The target is a type II toxin-antitoxin system toxin of the RelE/ParE family, from Oxalobacteraceae. The site spans two helices and the neighbouring strands.

Target sequence: MARQIIWSDSATEDIEAIADRIAQDSQSNASRVVKKILAVADDLDRFPHLGAVVPEANDANLRQRIVFHYRLIYRIELDTINILAVIHARRRLRNR

Starting antibody Fv: VH: EVQLVESGGGLVQPGGSLKLSCAASGFTFSNSGMNWVRQAPGKGLEWVARIRTKLDNYDTYYADSVKDRFTISRDDSKNTAYLQMNNLKTEDTAVYYCARNSGRILRSIDYWGQGTLVTVSS VL: QTVVTQEPSLTVSPGGTVTLTCGSSTGEIEVFLNVNWVQQKPGQAPRGLIGSMNNRFSGTPARFSGSLLGGKAALTLSGVQPEDEAEYYCLLPGSRAYVFGGGTKLTVL

Structure prediction before any mutation:
């Protein structure tokens, strides 16, 4: 049974902030970037373990995928995949 | 198939109270945010309240017009959302719909119930 | 308080193309990411059509598309059918809440 993909408030806010910043320069590019992030997230239930383990977390179920310049950070649970953050690839996941 | 069925509407006097229910089926209720939206006779749609999932600590949000009078809640074990309406006013007269967030991001609303009529009249 | 503005009514011939717009009192809509479009046919409950980024919900015909147009959200119907006669609402996120537009009554003649 495929896991349901659930976005946290924090991750939703991250996406909105990313879109808002890109849209200041290009609204079409903001749409394109967000669509790609959403598409990668939608595909996580098929092969959830293909994302790399988040190195700073030391937790095998905390995974990431790189999308453009962003880390899509998620946790694999029994029945769900929880999207926890979308941060710039040069940023560390620090306030856990 | 996704179904949302509202109940609990009726005639009530100003100052009275009423509790609406929204019974959900055909999806994993606990993974979706839930909303109440109302439509006064002959008018457009007005968002009323939202309750999020356990992942987001069941946070609640309200339109200013109903804040402190209405309380949205949910019982995931019964696949049911609720709207407690207190101190009702004539301007609260409307068909009340429950509607779910798509279970995806960004607060999309995809499925709606058929509505329940609340009439607030002397 | 945010006000969301839509054309009160529009008319289109069957097979024609029409664009409905949705503007915000707080300024241009820079990202239509959170824009939802809702259809309500006479005497019926509302139905979601399109959410985030022109994503058609299940059962939404391909003739419906969402976009940004001159700082407003837009819903374009290409090849309009008689059954598309309905009221169309846009829905914008406000601070922690949603705000509906006033709705556009689309008449197909």
């Amino acid at each position: 049974m495929a896991r349901q993909i659930i976005w946290s408030d924090s991750a939703t806010e991250d996406i909105e902030a990313i879109a808002d910043r890109i849209a200041q320069d290009s609204q079409s590019n903001a749409s394109r970037v967000v669509k790609k992030i959403l598409a990668v997230a939608d595909d996580l239930d098929r092969f959830p373990h293909l994302g790399a383990v988040v190195p700073e977390a030391n937790d095998a179920n905390l995974r990431q995928r790189i999308v453009f310049h962003y880390r899509l950070i998620y946790r694999i649970e029994l029945d769900t995949i929880n999207i926890l953050a979308v941060i710039h690839a040069r940023r560390r996941l620090r306030n856990r | 198939e996704v179904q949302l069925v509202e109940s609990g509407g009726g005639l009530v006097q100003p100052g009275g109270s009423l509790k609406l229910s929204c019974a959900a089926s055909g999806f994993t209720f606990s993974n979706s945010g839930m909303n109440w939206v109302r439509q006064a006779p002959g008018k457009g749609l007005e968002w009323v309240a939202r309750i999020r999932t356990k992942l987001d600590n069941y946070d609640t949000y309200y339109a200013d017009s109903v804040k402190d009078r209405f309380t949205i809640s949910r019982d995931d074990s019964k696949n049911t959302a609720y709207l407690q309406m207190n101190n009702l006013k004539t301007e609260d007269t409307a068909v009340y719909y429950c509607a779910r967030n798509s279970g995806r991001i960004l607060r999309s609303i995809d499925y709606w119930g058929q509505g329940t009529l609340v009439t607030v009249s002397s | 308080q945010t006000v969301v503005t839509q054309e009160p009514s529009l008319t289109v011939s069957p097979g024609g193309t029409v664009t409905l717009t949705c503007g915000s009192s707080t300024g241009e809509i820079e990202v239509f990411l959170n824009v939802n479009w809702v259809q309500q046919k006479p005497g019926q409950a509302p139905r979601g059509l399109i959410g985030s980024m022109n994503n058609r919900f299940s059962g939404t015909p391909a003739r419906f598309s969402g976009s940004l147009l001159g700082g407003k959200a837009a819903l374009t119907l290409s090849g309009v059918q008689p059954e598309d006669e309905a009221e169309y609402y846009c829905l914008l996120p406000g601070s922690r809440a949603y705000v509906f537009g006033g709705g556009t009554k689309l008449t197909v003649l």

Binder residues are marked HC (heavy chain) or LC (light chain) and numbered sequentially along each chain; unmarked residues belong to the target. All structures and outcomes here are computed, and none is confirmed by experiment. Each round is compared with the baseline, the best design so far.

## Round 1

Problem: How do HC G103L and HC R107Y alter recognition of the target?

Solution: Predicted recognition worsens sharply. In the baseline's CDR-H3, HC G103 grazes Q4, I5 and I6, while HC R107 forms a salt bridge with E16. The variant cannot be placed reliably, so crowding at the strand and lost charge pairing are only possible causes.

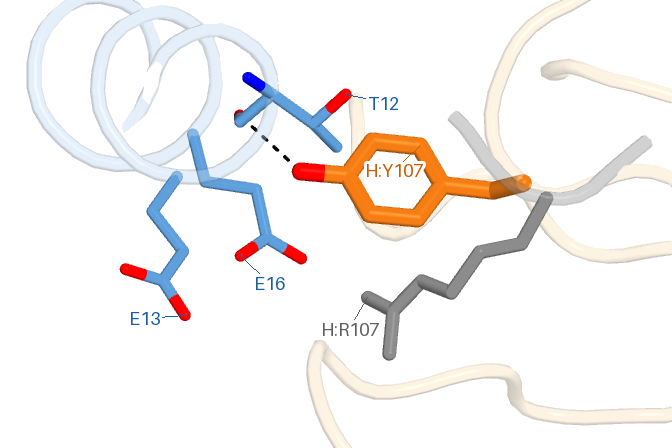
HC R107Y near T12, E13 and E16, with the old side chain gray, the new one orange and target residues blue. Each close-up shows one of several predicted models, with close polar atoms joined by dashes; the description keeps to bonds found in a majority of the models.

## Round 2

Problem: Do HC L55S, HC I105A and LC N34R raise or lower affinity?

Solution: Predicted affinity falls steeply. Beforehand, HC L55 rests against S8 and N82, LC N34 hydrogen-bonds to E16, and HC I105 has no stable contact. No dependable pose emerges afterwards, and the three effects cannot be separated.

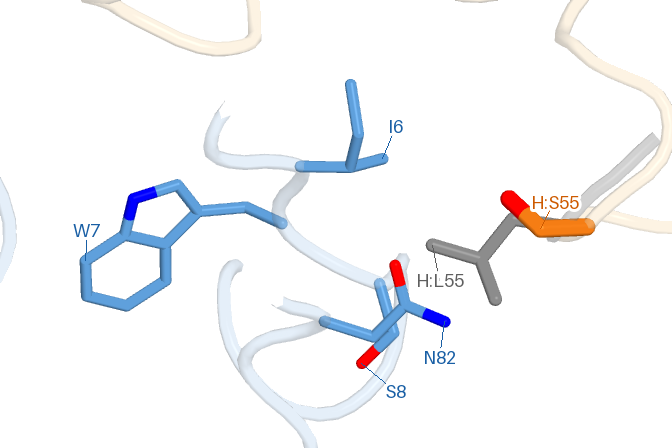
HC L55S overlaid on the earlier pose, near S8 and N82.

## Round 3

Problem: Any binding benefit from HC G103Q with LC P93L?

Solution: Yes, a predicted benefit, and both join the baseline. HC Q103 hydrogen-bonds to Q4, which glycine only brushed, and HC R107 gains packing against E16. Neither residue at LC 93 holds a contact. A polar side chain reaching the strand plausibly helps, though neither mutation is tested alone.

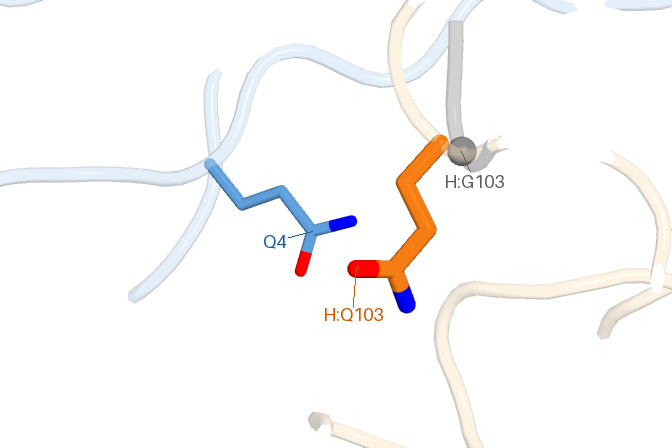
HC G103Q beside Q4.

## Round 4

Problem: What do HC L55K and LC E30F do to recognition?

Solution: Modelled recognition becomes far worse. HC L55 had nestled against I6, S8 and N82, while LC E30 skimmed D20 and A23. The new pose is uncertain, but lysine's charge may suit leucine's niche poorly.

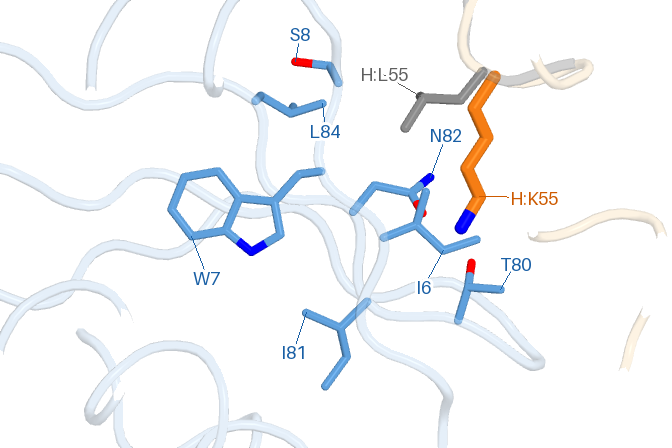
HC L55K overlaid on the earlier pose, near I6, S8 and N82.

## Round 5

Problem: Does the binder gain or lose affinity with HC D56H and HC R107V?

Solution: It loses heavily in the prediction. In the baseline, HC D56 hydrogen-bonds to the D9 backbone, and HC R107 lies against T12 and pairs with E16. The variant has no trustworthy placement; valine's inability to form that salt bridge may contribute.

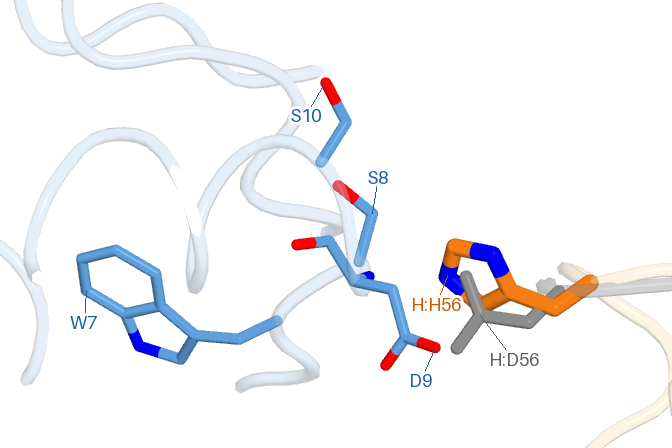
HC D56H overlaid on the earlier pose, near S8, D9 and S10.

## Round 6

Problem: Does LC N34D benefit binding?

Solution: No, it is a predicted liability. This CDR-L1 asparagine lightly touches E16, whereas aspartate presses a negative charge against it. Repulsion is the likely cause. Packing also disappears between HC R107 and E16, and between LC M53 and S31.

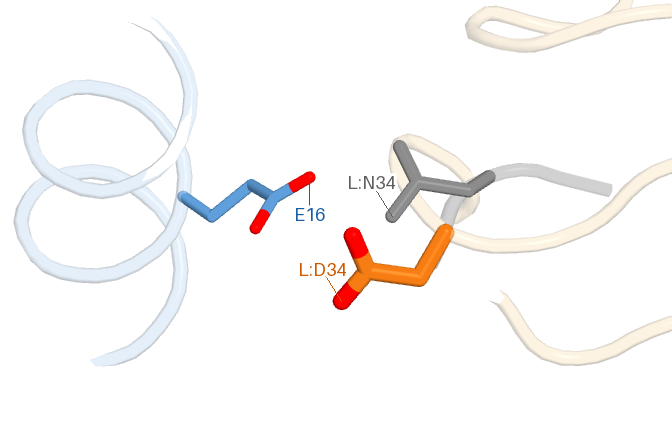
LC N34D beside E16.

## Round 7

Problem: How does recognition respond to HC R104G, HC R107Y and LC S95R?

Solution: It is predicted to worsen. HC G104 gives up a salt bridge to D42, and HC Y107 keeps T12 but trades the E16 salt bridge for a hydrogen bond. LC R95 packs against E13, which serine grazed, apparently without offsetting the lost charge pairs.

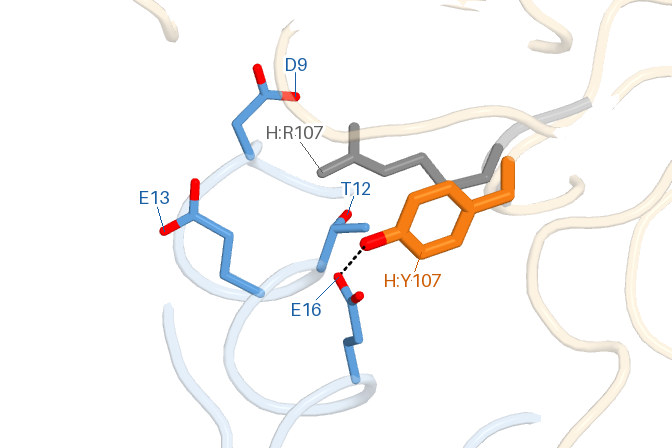
HC R107Y near D9, T12, E13 and E16.

## Round 8

Problem: Is affinity gained or lost with HC D56L, HC L106D and LC N34R?

Solution: A large loss is predicted. The binder adopts a different pose, where LC R34 pairs with D20 rather than brushing E16. HC 56 leaves S8 and D9, and HC 106 leaves W7, T12 and L38, a largely nonpolar patch that probably disfavors aspartate.

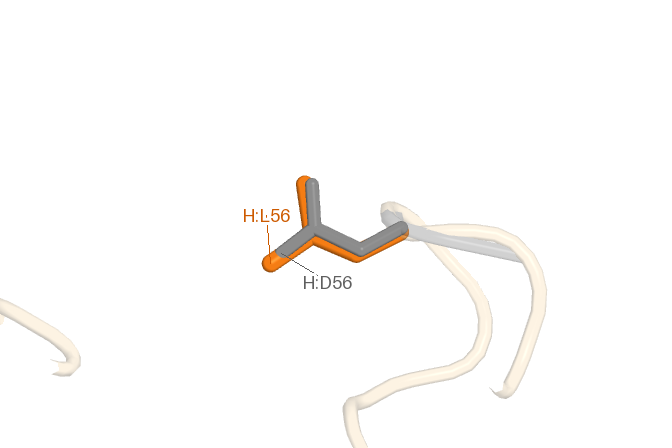
HC D56L, with the old binder overlaid on the new pose.

## Round 9

Problem: Any benefit from HC N31I?

Solution: None; predicted binding weakens. In CDR-H1, isoleucine keeps the contact with I6 but loses asparagine's packing and hydrogen bond with Q4, which may explain the cost on this baseline.

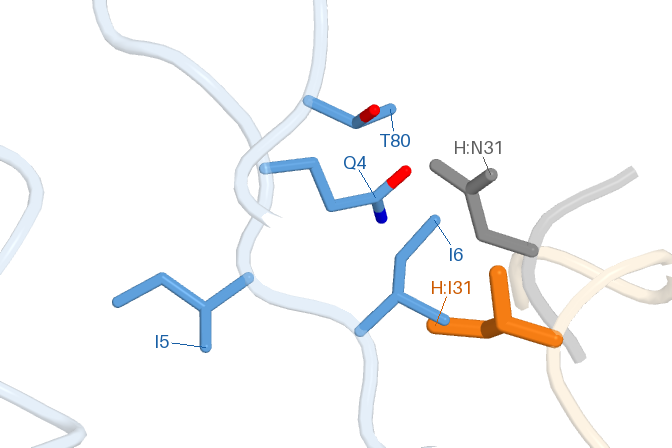
HC N31I near Q4 and I6.

## Round 10

Problem: How does LC L33K change recognition?

Solution: Computed recognition deteriorates greatly. Neither side chain contacts the target consistently here, so direct contacts do not explain it. Elsewhere, HC L106 loses L38, LC M53 loses S31, HC R107 shifts its packing from E16 to D9, and HC D56 gains hydrogen bonds to S10. The added charge may unsettle the wider fit.

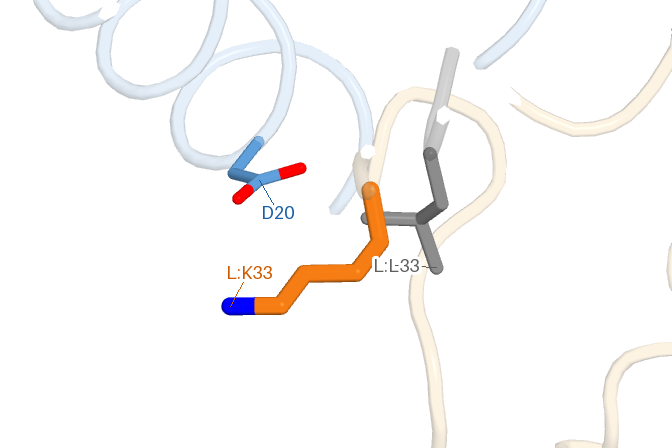
LC L33K near D20.

## Round 11

Problem: Does the HC S32D variant gain or lose affinity?

Solution: It gains greatly in predicted affinity and becomes the baseline. Neither serine nor aspartate holds a target contact, so the effect appears indirect. HC Q103 now hydrogen-bonds to the W7 backbone, including backbone to backbone, and HC D56 to that of S10, although LC M53 loses S31. This CDR-H1 aspartate may help position CDR-H3 along the strand.

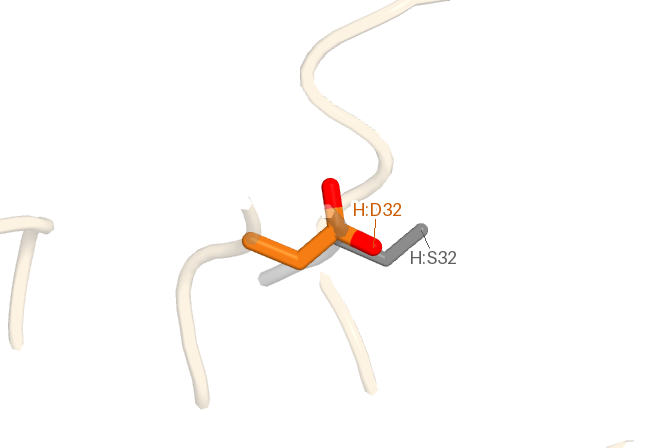
HC S32D, with no target residue close enough to draw.

## Round 12

Problem: Is there a binding benefit from HC L106R with LC M53F?

Solution: No, the pair is a predicted liability. HC R106 keeps W7 and L38 and adds a salt bridge to D42, but loses T12 and I15. LC F53 exchanges K35 for V34 and L38. The new contacts may not repay the loss of leucine's nonpolar fit, though either mutation could be responsible.

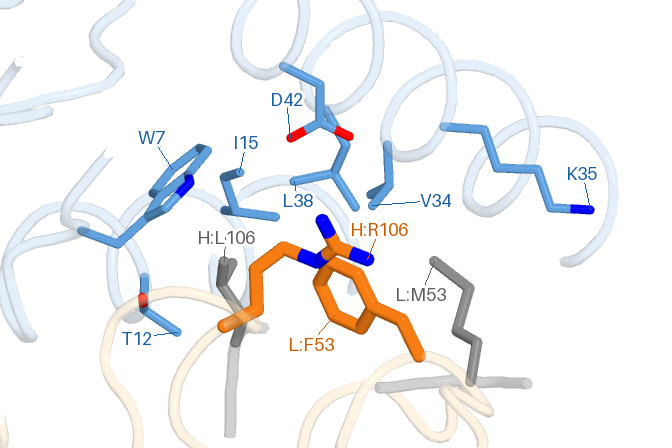
HC L106R and LC M53F near W7, V34, L38 and D42.

## Round 13

Problem: How do HC T53S, HC S102N and HC S108P affect recognition?

Solution: Predicted recognition improves, and all three enter the baseline. None of these positions steadily touches the target before or after. HC R107, however, gains salt bridges to D9 and E13 while losing packing against E16. The mutations may together shape the loops so that arginine faces more acidic partners.

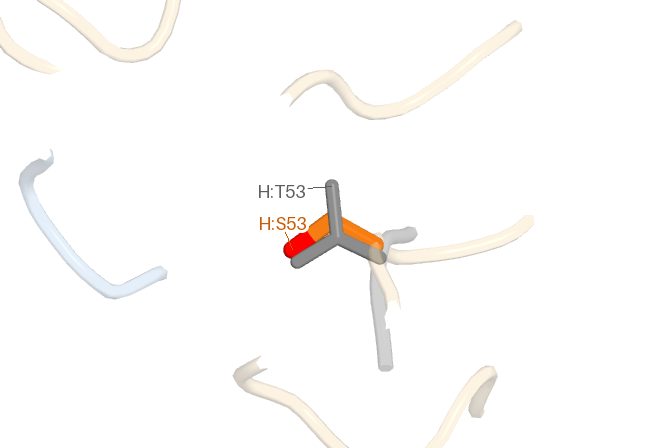
HC T53S, with no target residue within drawing range.

## Round 14

Problem: Does HC R104K raise or lower affinity?

Solution: Neither, by the prediction, so the baseline stands. Arginine leans on Q4, while lysine only skims Q4 through W7. That packing seems dispensable, at least when the positive charge remains.

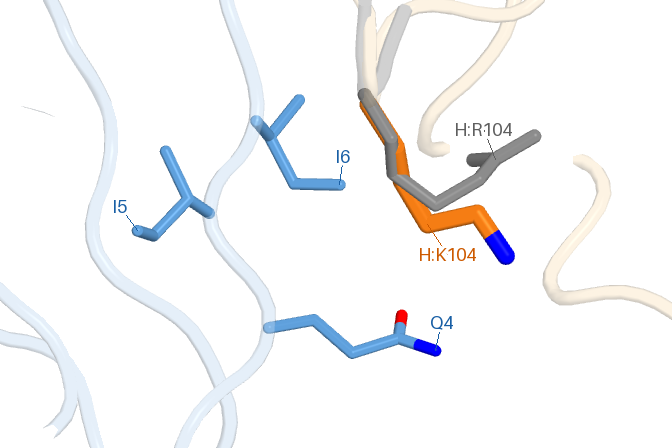
HC R104K near Q4, I5 and I6.

## Round 15

Problem: Any advantage from LC E28A and LC E30T?

Solution: No predicted benefit or harm, and neither is kept. LC 28 has no lasting contact either way. LC E30 brushes D20, A23, Q24 and Q27, whereas LC T30 hydrogen-bonds to Q27 through its own backbone. These glutamates appear to matter little.

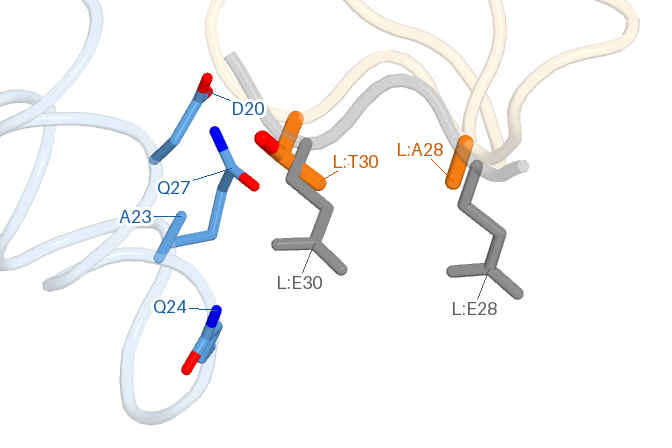
LC E30T and LC E28A, shown with D20, A23, Q24 and Q27.

## Round 16

Problem: How do HC N31G and LC L93Y alter recognition?

Solution: Modelled recognition is essentially unchanged, and the baseline stays. HC G31 loosens the contact with I6, while LC 93 goes from grazing E16 to hydrogen-bonding with E13. HC T28 gains a hydrogen bond to Q4, and LC R96 replaces HC R107 in pairing with E13. Gains and losses may cancel.

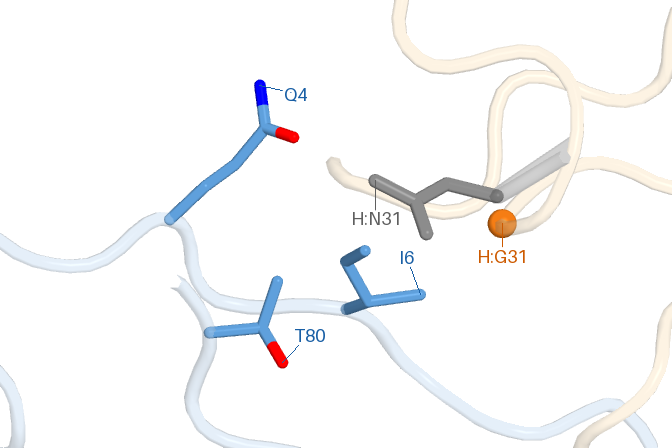
HC N31G near Q4, I6 and T80.

## Round 17

Problem: Is affinity lost or gained with HC R52L and LC S95G?

Solution: Predicted affinity is about level, so neither is kept. HC L52 still lies against D9 but lacks arginine's salt bridges to D9 and E13, while LC 95 grazes E13 either way. New contacts from HC N31 to Q4 and HC L55 to I6 may compensate.

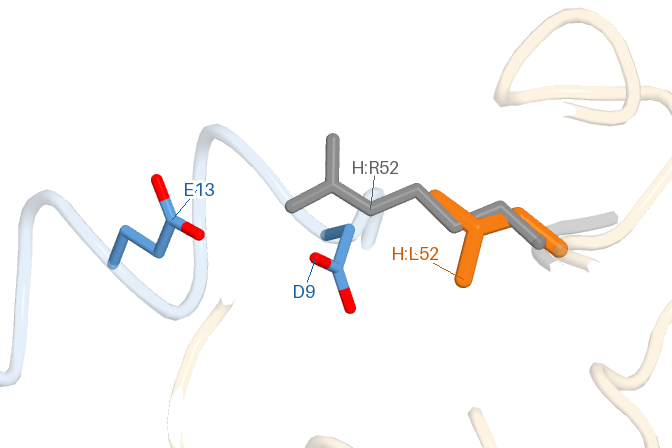
HC R52L beside D9 and E13.

## What the predictions favor

The best design comes from round 13 and is predicted to bind far better than the start. It carries HC S32D, HC T53S, HC S102N, HC G103Q, HC S108P and LC P93L.

Final sequence: VH: EVQLVESGGGLVQPGGSLKLSCAASGFTFSNDGMNWVRQAPGKGLEWVARIRSKLDNYDTYYADSVKDRFTISRDDSKNTAYLQMNNLKTEDTAVYYCARNNQRILRPIDYWGQGTLVTVSS VL: QTVVTQEPSLTVSPGGTVTLTCGSSTGEIEVFLNVNWVQQKPGQAPRGLIGSMNNRFSGTPARFSGSLLGGKAALTLSGVQPEDEAEYYCLLLGSRAYVFGGGTKLTVL

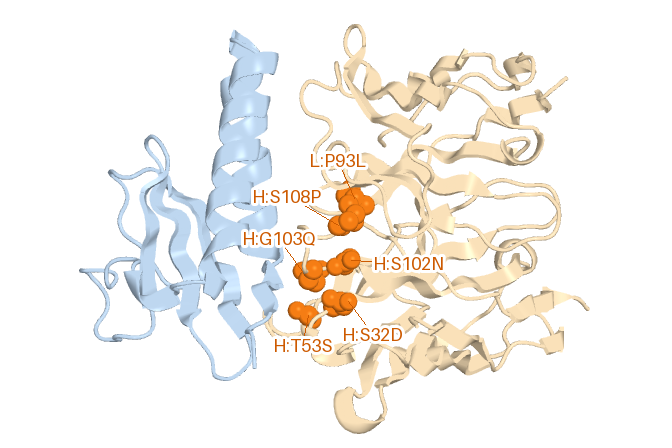
The final complex, with the target pale blue, the binder pale orange and side chains that differ from the start as orange spheres.

The predictions favor positive charge facing the acidic D9, E13 and E16, especially arginine at HC 107. Every variant replacing it fares worse, though always alongside other mutations. HC R50 and HC R52 add salt bridges, but those of HC R52 appear replaceable.

They also favor nonpolar side chains at HC L106 against W7 and L38, LC L33 against I15 and V34, and HC L55 against S8 and N82. Polar HC Q103 and HC D56 hydrogen-bond to the target backbone at W7, D9 and S10, apparently with indirect support from HC D32.

The clearest things to avoid are an acid at LC 34, lysine at LC 33 and isoleucine at HC 31. Combined mutations also argue against charge at HC 55 or HC 106, and against arginine at LC 34.